# Engineering a nanobody against a bacterial thioesterase domain-containing protein

The target is a thioesterase domain-containing protein from a Nitrospirota bacterium.

Target sequence: MKFASASGRWLIEDYNGGPEGLMRSLTQKVVDELPQDALGHVKGFAEFDGGEVYVSSTLIPVEINLSTKGKFKGGAITANMVLVFAELTADIMEQALELGKQKVETGFNCRFIKERKR

Starting nanobody: DVQLVESGGGLVQAGGSLGLSCAASGTIGDVIITGWYRQAPGKQREMVATSFMGRNTKYADSAKGRFTISRDNAKNTVYLQMNSLKPEDTAVYYCNYLTISERAELSEYWGQGTQVTVSS

Backbone model:
């Protein structure tokens, strides 16, 4: 059984909801783009002024677990998401990340700006 | 920082058994994949056994039926039980952890290695 990984990191601007809803939606949209019954793990993290959101999910079954620390009062959100899956290629997972991101952008009229690796 | 400490290697006669352990110390995230690799002199490092979250395992053909990977989640320790050892199993054995932090950051850790020598 071979494992591969993919990740994305973004600054999110113009999102008119809260970071918890953002990360739940992003996670759901990414999971929706992965093959049914894929064996793996999705983990996400968002940071905002005053707090953090943690998210994880599997696909067998799809189960999104999320927790929030702190209180969001507006401003920019940074998000990070990592996928590790058996028997999937990095290209498939990168496509899922990109497509999921685009659906959140469209659905919430927000903008994901890819962050440069430091 | 996370450190991996292997133990359990040594000298054993062909047909014998050894149990390897690899304990992770420090602040570690979710352990997604654990594995054992080995490198014999003059050869490239090769996979021996891998496990996805303590469930789905894969073994090299040379290890199937003789070696068993397992994990104690409470101790953050992974094990390799090696039975029916052969001189061809002589190598430095390395443990490997693939982790994801709470901040969704992927990290890979390697142990320093433990020598296993199987005499005929």

All structures and binding effects described here are inferred by computation, not measured.

## Step 1: K58W/L98N

K58W/L98N vs. the starting nanobody (numbered sequentially): predicted advantage to the variant. In CDR2, K58 packs against target M1, whereas the broad tryptophan ring also reaches target F3 and L39. In CDR3, N98 gives up leucine's contact with target V84. Covering more nonpolar surface at position 58 may outweigh that loss, although neither change is tested alone. The variant becomes the parent sequence.

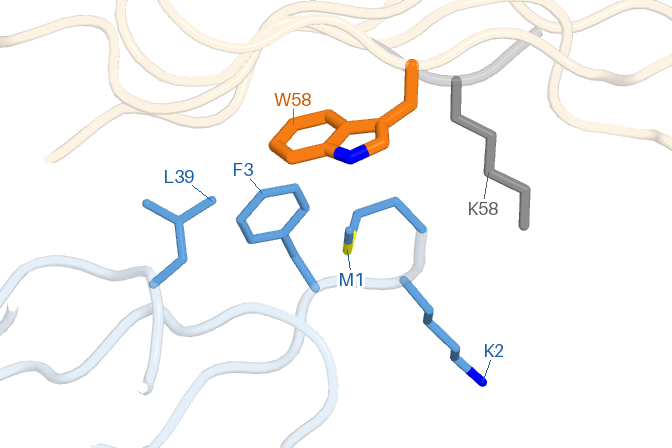
K58W beside target M1, F3 and L39, with the old side chain gray, the new one orange and target residues blue. Dashes in these pictures mark polar contacts in a single prediction; a bond that most other predictions lack is treated as absent in the text.

## Step 2: I100L/L106K

I100L/L106K is likely, relative to the parent sequence, to be highly detrimental to binding. In the parent's CDR3, I100 rests on target K43, V82 and V84, while L106 grazes the same valines and target S5. The variant cannot be placed reliably, so its contacts are unknown. Altered branching, or a charge beside the valines, may spoil the fit. Neither change is kept.

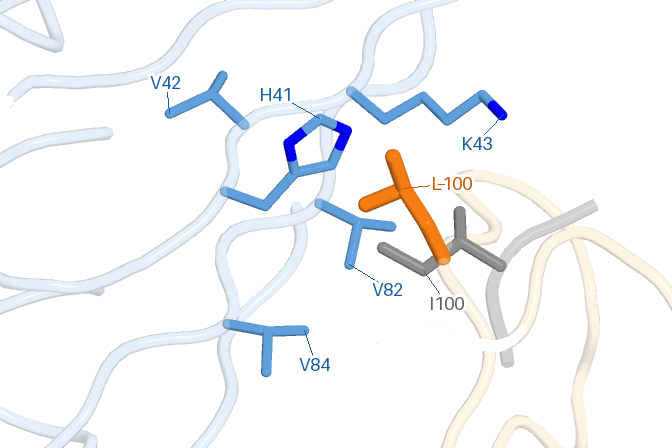
I100L laid onto the parent's pose, near target K43, V82 and V84.

## Step 3: I33F/N56I/R103N

I33F/N56I/R103N: a much worse predicted binder. In CDR1, F33 keeps isoleucine's contact with target F3 and extends to G40, V84, F85 and A86, but binder F52 and W58 lose their hold on that phenylalanine. I56 only brushes target L39, where asparagine packed. In CDR3, N103 retains contact with target F45 and N80 but forfeits arginine's salt bridges to target E47 and E52. Losing those charge pairs is a plausible cause, though not an isolated one. The parent stays.

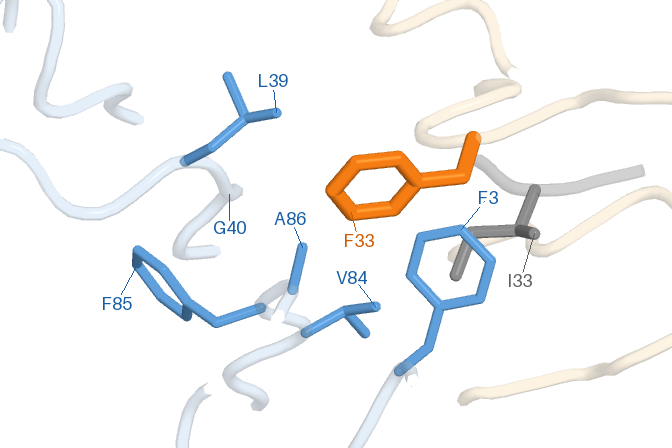
I33F among target F3, G40, V84, F85 and A86.

## Step 4: I100F/L106R

I100F/L106R vs. the parent sequence: a large predicted advantage to the parent, which is retained. Two aliphatic side chains near target V82 and V84 give way to a bulky ring and a long cation, and no dependable complex emerges. Crowding or a poorly accommodated charge on these target strands could be responsible.

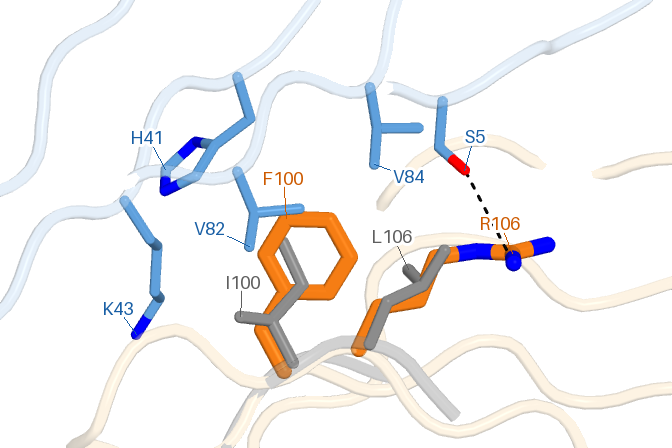
I100F/L106R near target S5, K43, V82 and V84.

## Step 5: E102R

E102R is likely to be neutral for binding. In CDR3, E102 lightly touches target K43, F45 and Y54. Arginine packs against and hydrogen-bonds to that tyrosine and forms a salt bridge with target E52, but binder R103 loses its own bridge to E52. The charge pair appears merely to change hands, and the change is not adopted.

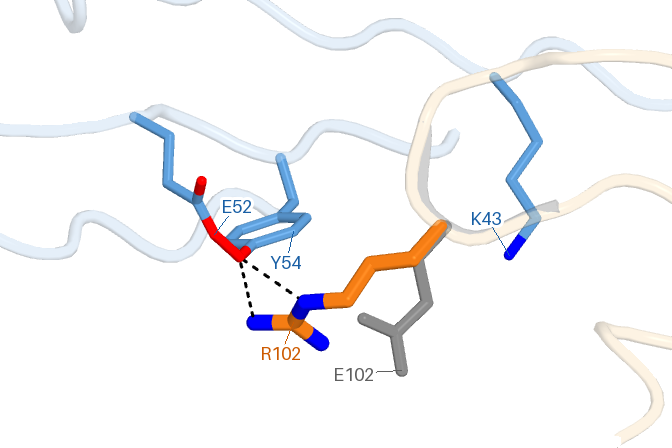
E102R beside target K43, E52 and Y54.

## Step 6: I100V

I100V: no appreciable change in predicted binding. Valine preserves the contacts with target K43 and V82 but no longer reaches V84. Like isoleucine, it is nonpolar and branches at the beta carbon, which suggests that this character matters more than the extra reach. The parent keeps I100.

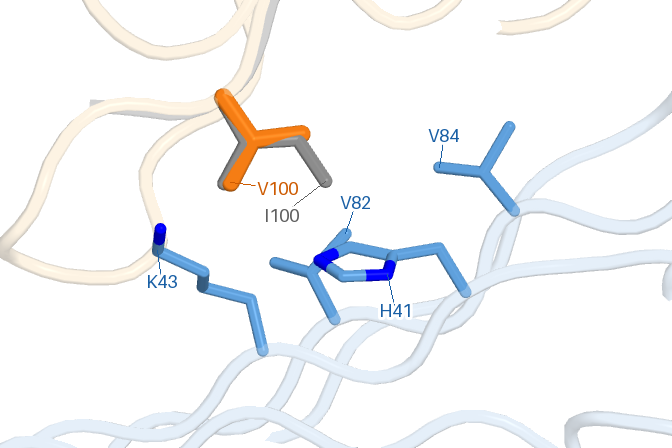
I100V against target K43, V82 and V84.

## Step 7: D30I/I33L/W58Q

D30I/I33L/W58Q vs. the parent sequence: a predicted tie. In CDR1, position 30 exchanges a salt bridge with target K43 for packing on target H41, and L33 still meets target F3. Q58 drops target F3 and L39 but stays on M1, adding a hydrogen bond to its backbone. Meanwhile, binder F52 gains target F85 and A86, and binder M53 gains target G40. Gains and losses may cancel, and the parent stands.

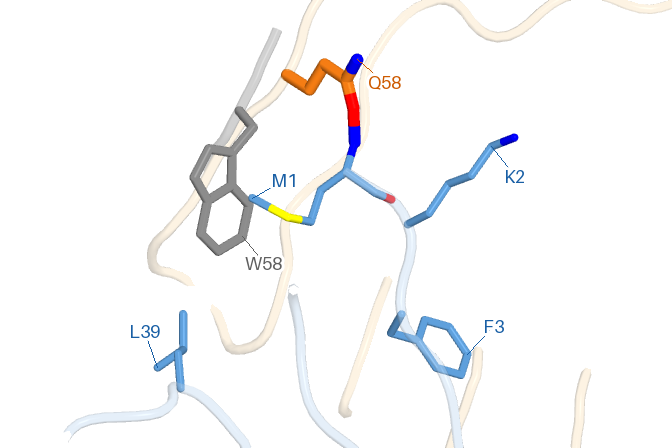
W58Q beside target M1, F3 and L39.

## Step 8: D30I/I100V/L106P

D30I/I100V/L106P is likely to be detrimental to binding and is set aside. I30 only skims target K43, with no salt bridge, and V100 again lacks contact with target V84. P106 packs on target V82, which leucine grazed, but proline also restricts the loop's backbone. Since I100V alone is neutral, suspicion falls on the other changes or on the combination.

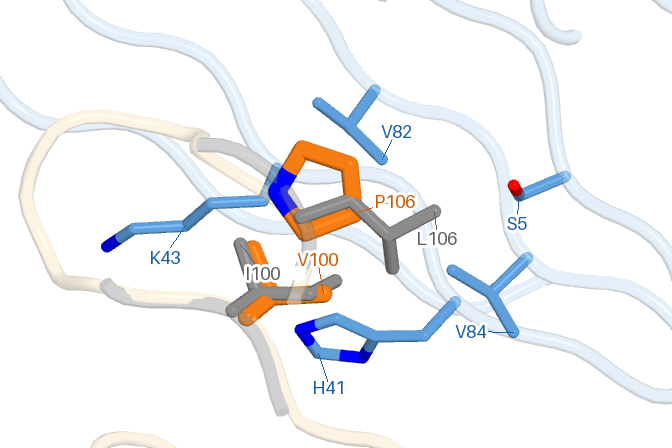
I100V/L106P near target K43, V82 and V84.

## Step 9: D30W/W58V/I100N

D30W/W58V/I100N: a far worse binder by prediction. The changes remove the acid paired with target K43, shrink the ring covering target M1, F3 and L39, and put a polar amide where isoleucine met target V82 and V84. Each could hurt, but without a trustworthy model of the complex the cause remains open. None is carried forward.

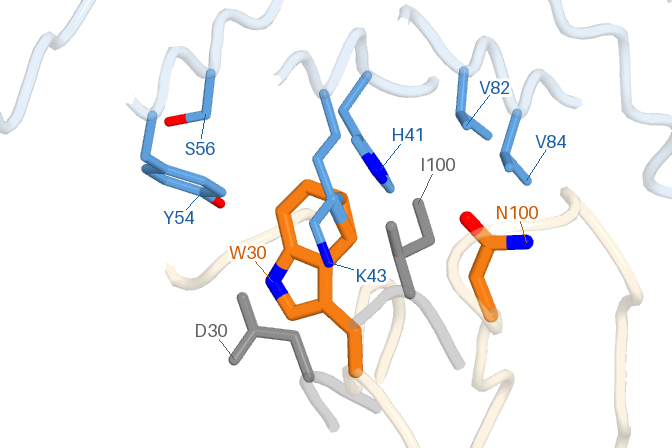
D30W/I100N near target H41, K43, V82 and V84.

## Step 10: E102T

E102T vs. the parent sequence: predicted advantage to the parent, so E102 remains. Threonine, like glutamate, makes only glancing contact with target F45 and Y54, and it no longer touches target K43. Binder R103 again loses its salt bridge to target E52. Unlike R102, threonine supplies no replacement, which may explain why the two changes fare differently.

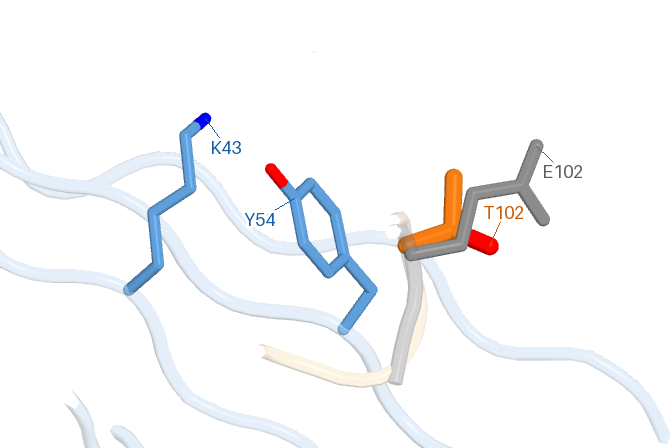
E102T beside target K43 and Y54.

## Step 11: N56L/N98L/S101N

N56L/N98L/S101N is likely to be beneficial for binding. In CDR2, L56 packs on target L39 as asparagine did, but offers a better nonpolar match. The restored L98 lightly touches target F3 and V84, where N98 had no stable contact, and N101 grazes target K43 just as serine did.

Nearby, binder F52 spreads onto target V84, F85 and A86, while binder W58 moves from target M1, F3 and L39 to K2 and A86. This repacking may underlie the gain, though no single change can be credited. The variant becomes the parent sequence.

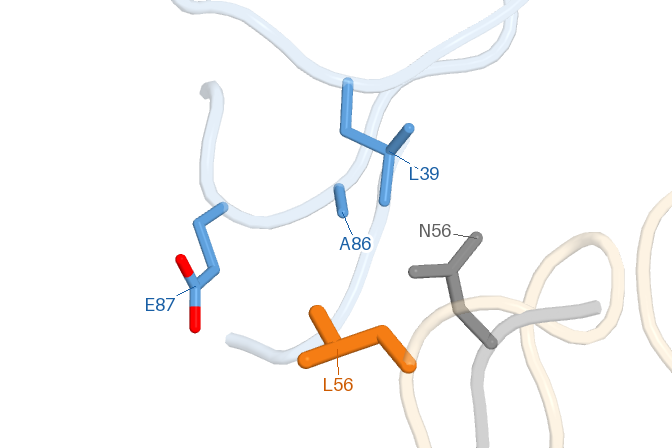
N56L beside target L39, A86 and E87.

## Step 12: R55W/W58Y/A104Q

R55W/W58Y/A104Q: a much poorer predicted binder. In the parent's CDR2, R55 lies against target L39, and W58 against target K2 and A86. In CDR3, A104 nestles against target K43, G44 and N80, with a backbone hydrogen bond to N80. Glutamine may be too large there, but the variant's placement is too uncertain to tell. The parent is retained.

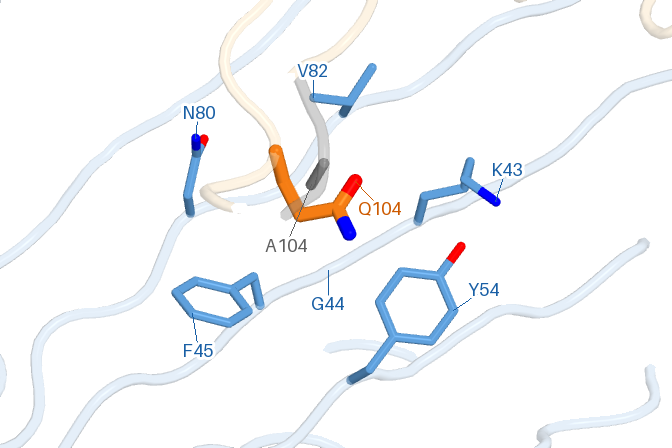
A104Q among target K43, G44, F45 and N80.

## Step 13: I32W/F52H/R103S

I32W/F52H/R103S vs. the parent sequence: a large computed advantage to the parent, which stays. Tryptophan adds bulk where I32 fits against target H41 and V84. Histidine puts a smaller, more polar ring in F52's largely nonpolar site, and serine cannot reproduce R103's salt bridges to target E47 and E52. With all three loops altered and no reliable pose, the damage cannot be apportioned.

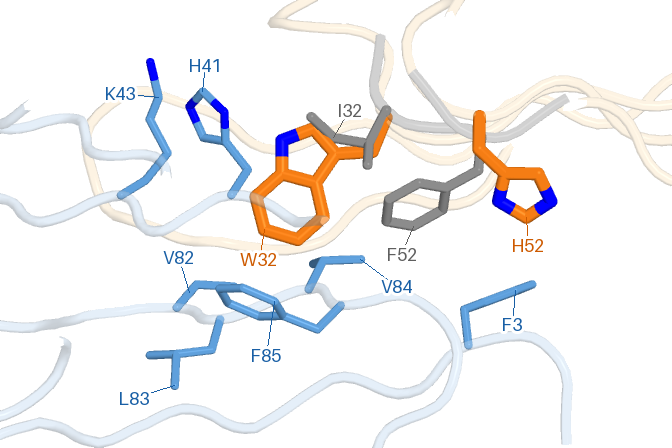
I32W/F52H laid onto the parent's pose, near target F3, H41, V84 and F85.

## Step 14: I32V/I33Y/F52I

I32V/I33Y/F52I is likely to be strongly detrimental to binding and is discarded. V32 keeps target V84 but trades H41 for F3, and Y33 remains on target F3. I52 retains target F3 and L39 and picks up M1, but loses G40, V84, F85 and A86. Other contacts shift too, with binder I100 leaving target V84. Losing F52's broad ring may unsettle the interface, although the CDR1 changes could contribute.

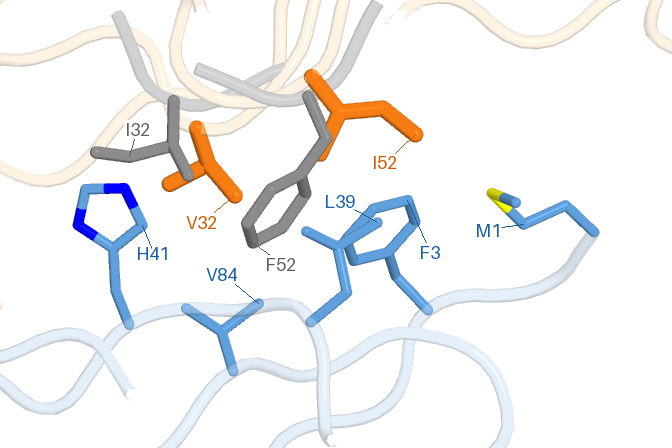
I32V/F52I near target F3, L39, H41 and V84, with the parent laid onto the new pose.

## Step 15: W58D

W58D: a worse predicted binder. Aspartate abandons tryptophan's packing on target K2 and A86 to contact target M1 and hydrogen-bond to its backbone. Binder I100 also loses target V84. Glutamine makes similar contacts in the tie of step 7, so either the negative charge or the different surrounding sequence may matter here. W58 is kept.

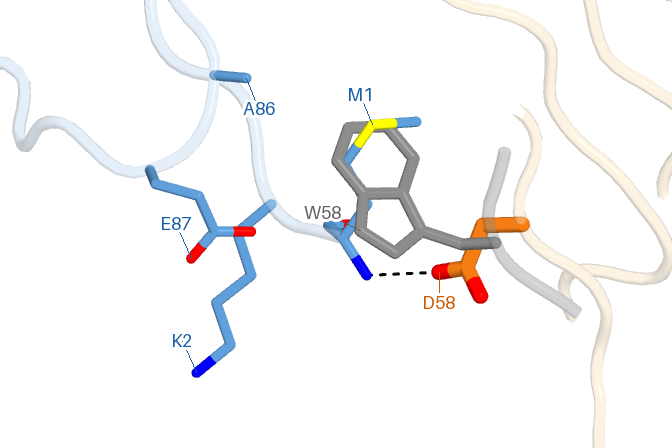
W58D beside target M1, K2, A86 and E87.

## Step 16: I33V

I33V vs. the parent sequence: predicted advantage to the variant. The shorter CDR1 side chain still meets target F3, and binder T50 and L98 now pack on that ring too, although binder A104 loses its backbone hydrogen bond to target N80. Trimming the side chain may let its neighbors close around the ring. The variant becomes the parent sequence.

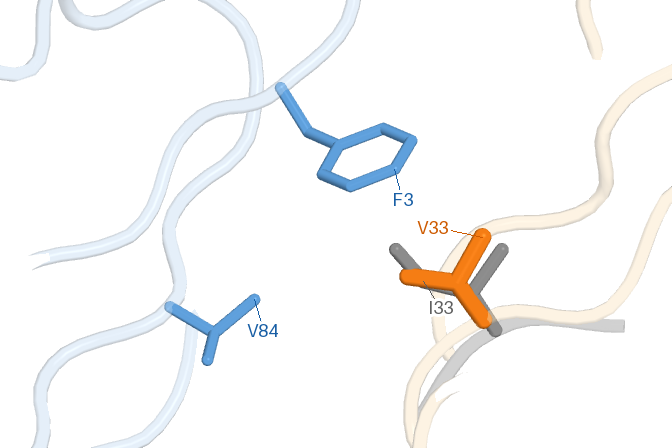
I33V beside target F3 and V84.

## Step 17: L56M/L98F

L56M/L98F is likely to be neutral for binding. M56 keeps target L39 and also reaches E87. F98 contacts target F3 as leucine did, but binder T50 loses contact with it. The new side chains seem to redistribute packing without improving it, and neither is adopted.

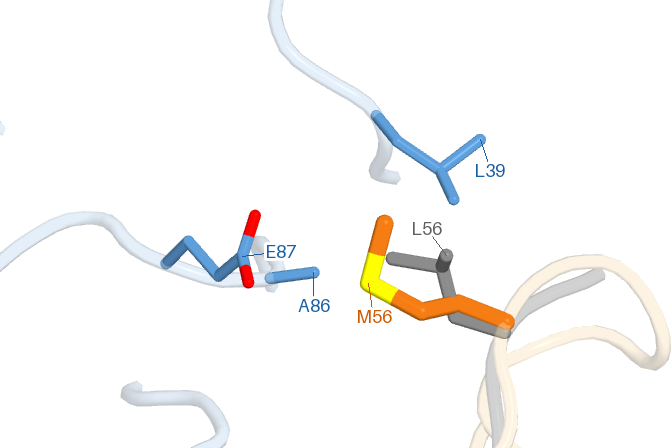
L56M beside target L39, A86 and E87.

## Step 18: L106R

L106R: a worse binder by prediction. Arginine retains leucine's contact with target V82, adds packing on target S5 and A6, and hydrogen-bonds to S5. However, binder F52 leaves target V84, F85 and A86 for H41 and T58. That displacement, or the cost of a charge beside a valine, may outweigh the added contacts. The parent stays.

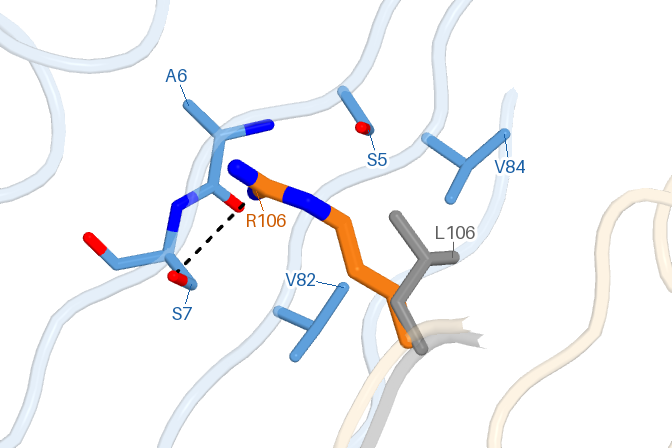
L106R near target S5, A6 and V82.

## The resulting design

The best design comes from step 16 and is predicted to bind far better than the start. It carries I33V/N56L/K58W/S101N, with position 98 restored to leucine.

Final nanobody: DVQLVESGGGLVQAGGSLGLSCAASGTIGDVIVTGWYRQAPGKQREMVATSFMGRLTWYADSAKGRFTISRDNAKNTVYLQMNSLKPEDTAVYYCNYLTINERAELSEYWGQGTQVTVSS

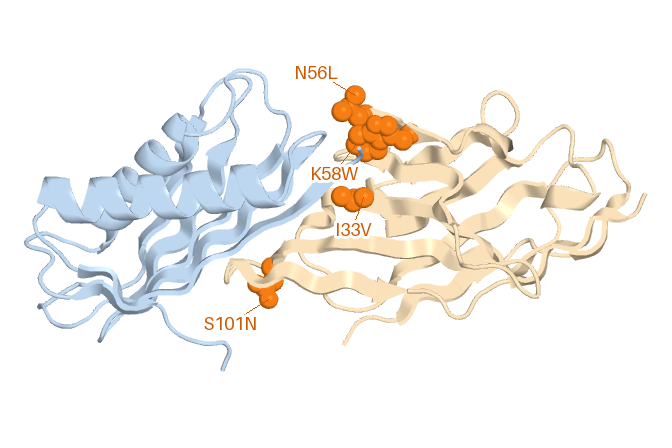
The final complex, with the target pale blue, the binder pale orange and side chains that differ from the start as orange spheres.

## What the target wants from a binder

The predictions favor closely fitted nonpolar packing around target F3, L39 and V84. Binder F52 spans this patch with an aromatic ring, supported by I32, a compact valine at 33 and leucines at 56 and 98. At binder position 58, tryptophan is preferred to aspartate.

Over target V82, they favor isoleucine or valine at binder position 100 and leucine at 106, with the small A104 nearby. Complementary charges complete the modelled interface: binder D30 pairs with target K43, though it may be replaceable, and binder R103 pairs with target E47 and E52.

The predictions argue against arginine at 106, against losing the salt bridge to target E52 without a replacement, and against pulling binder F52 off target V84, F85 and A86. Bulky residues at binder positions 32, 33, 100 and 104 also look unfavorable, though that evidence comes only from combined changes.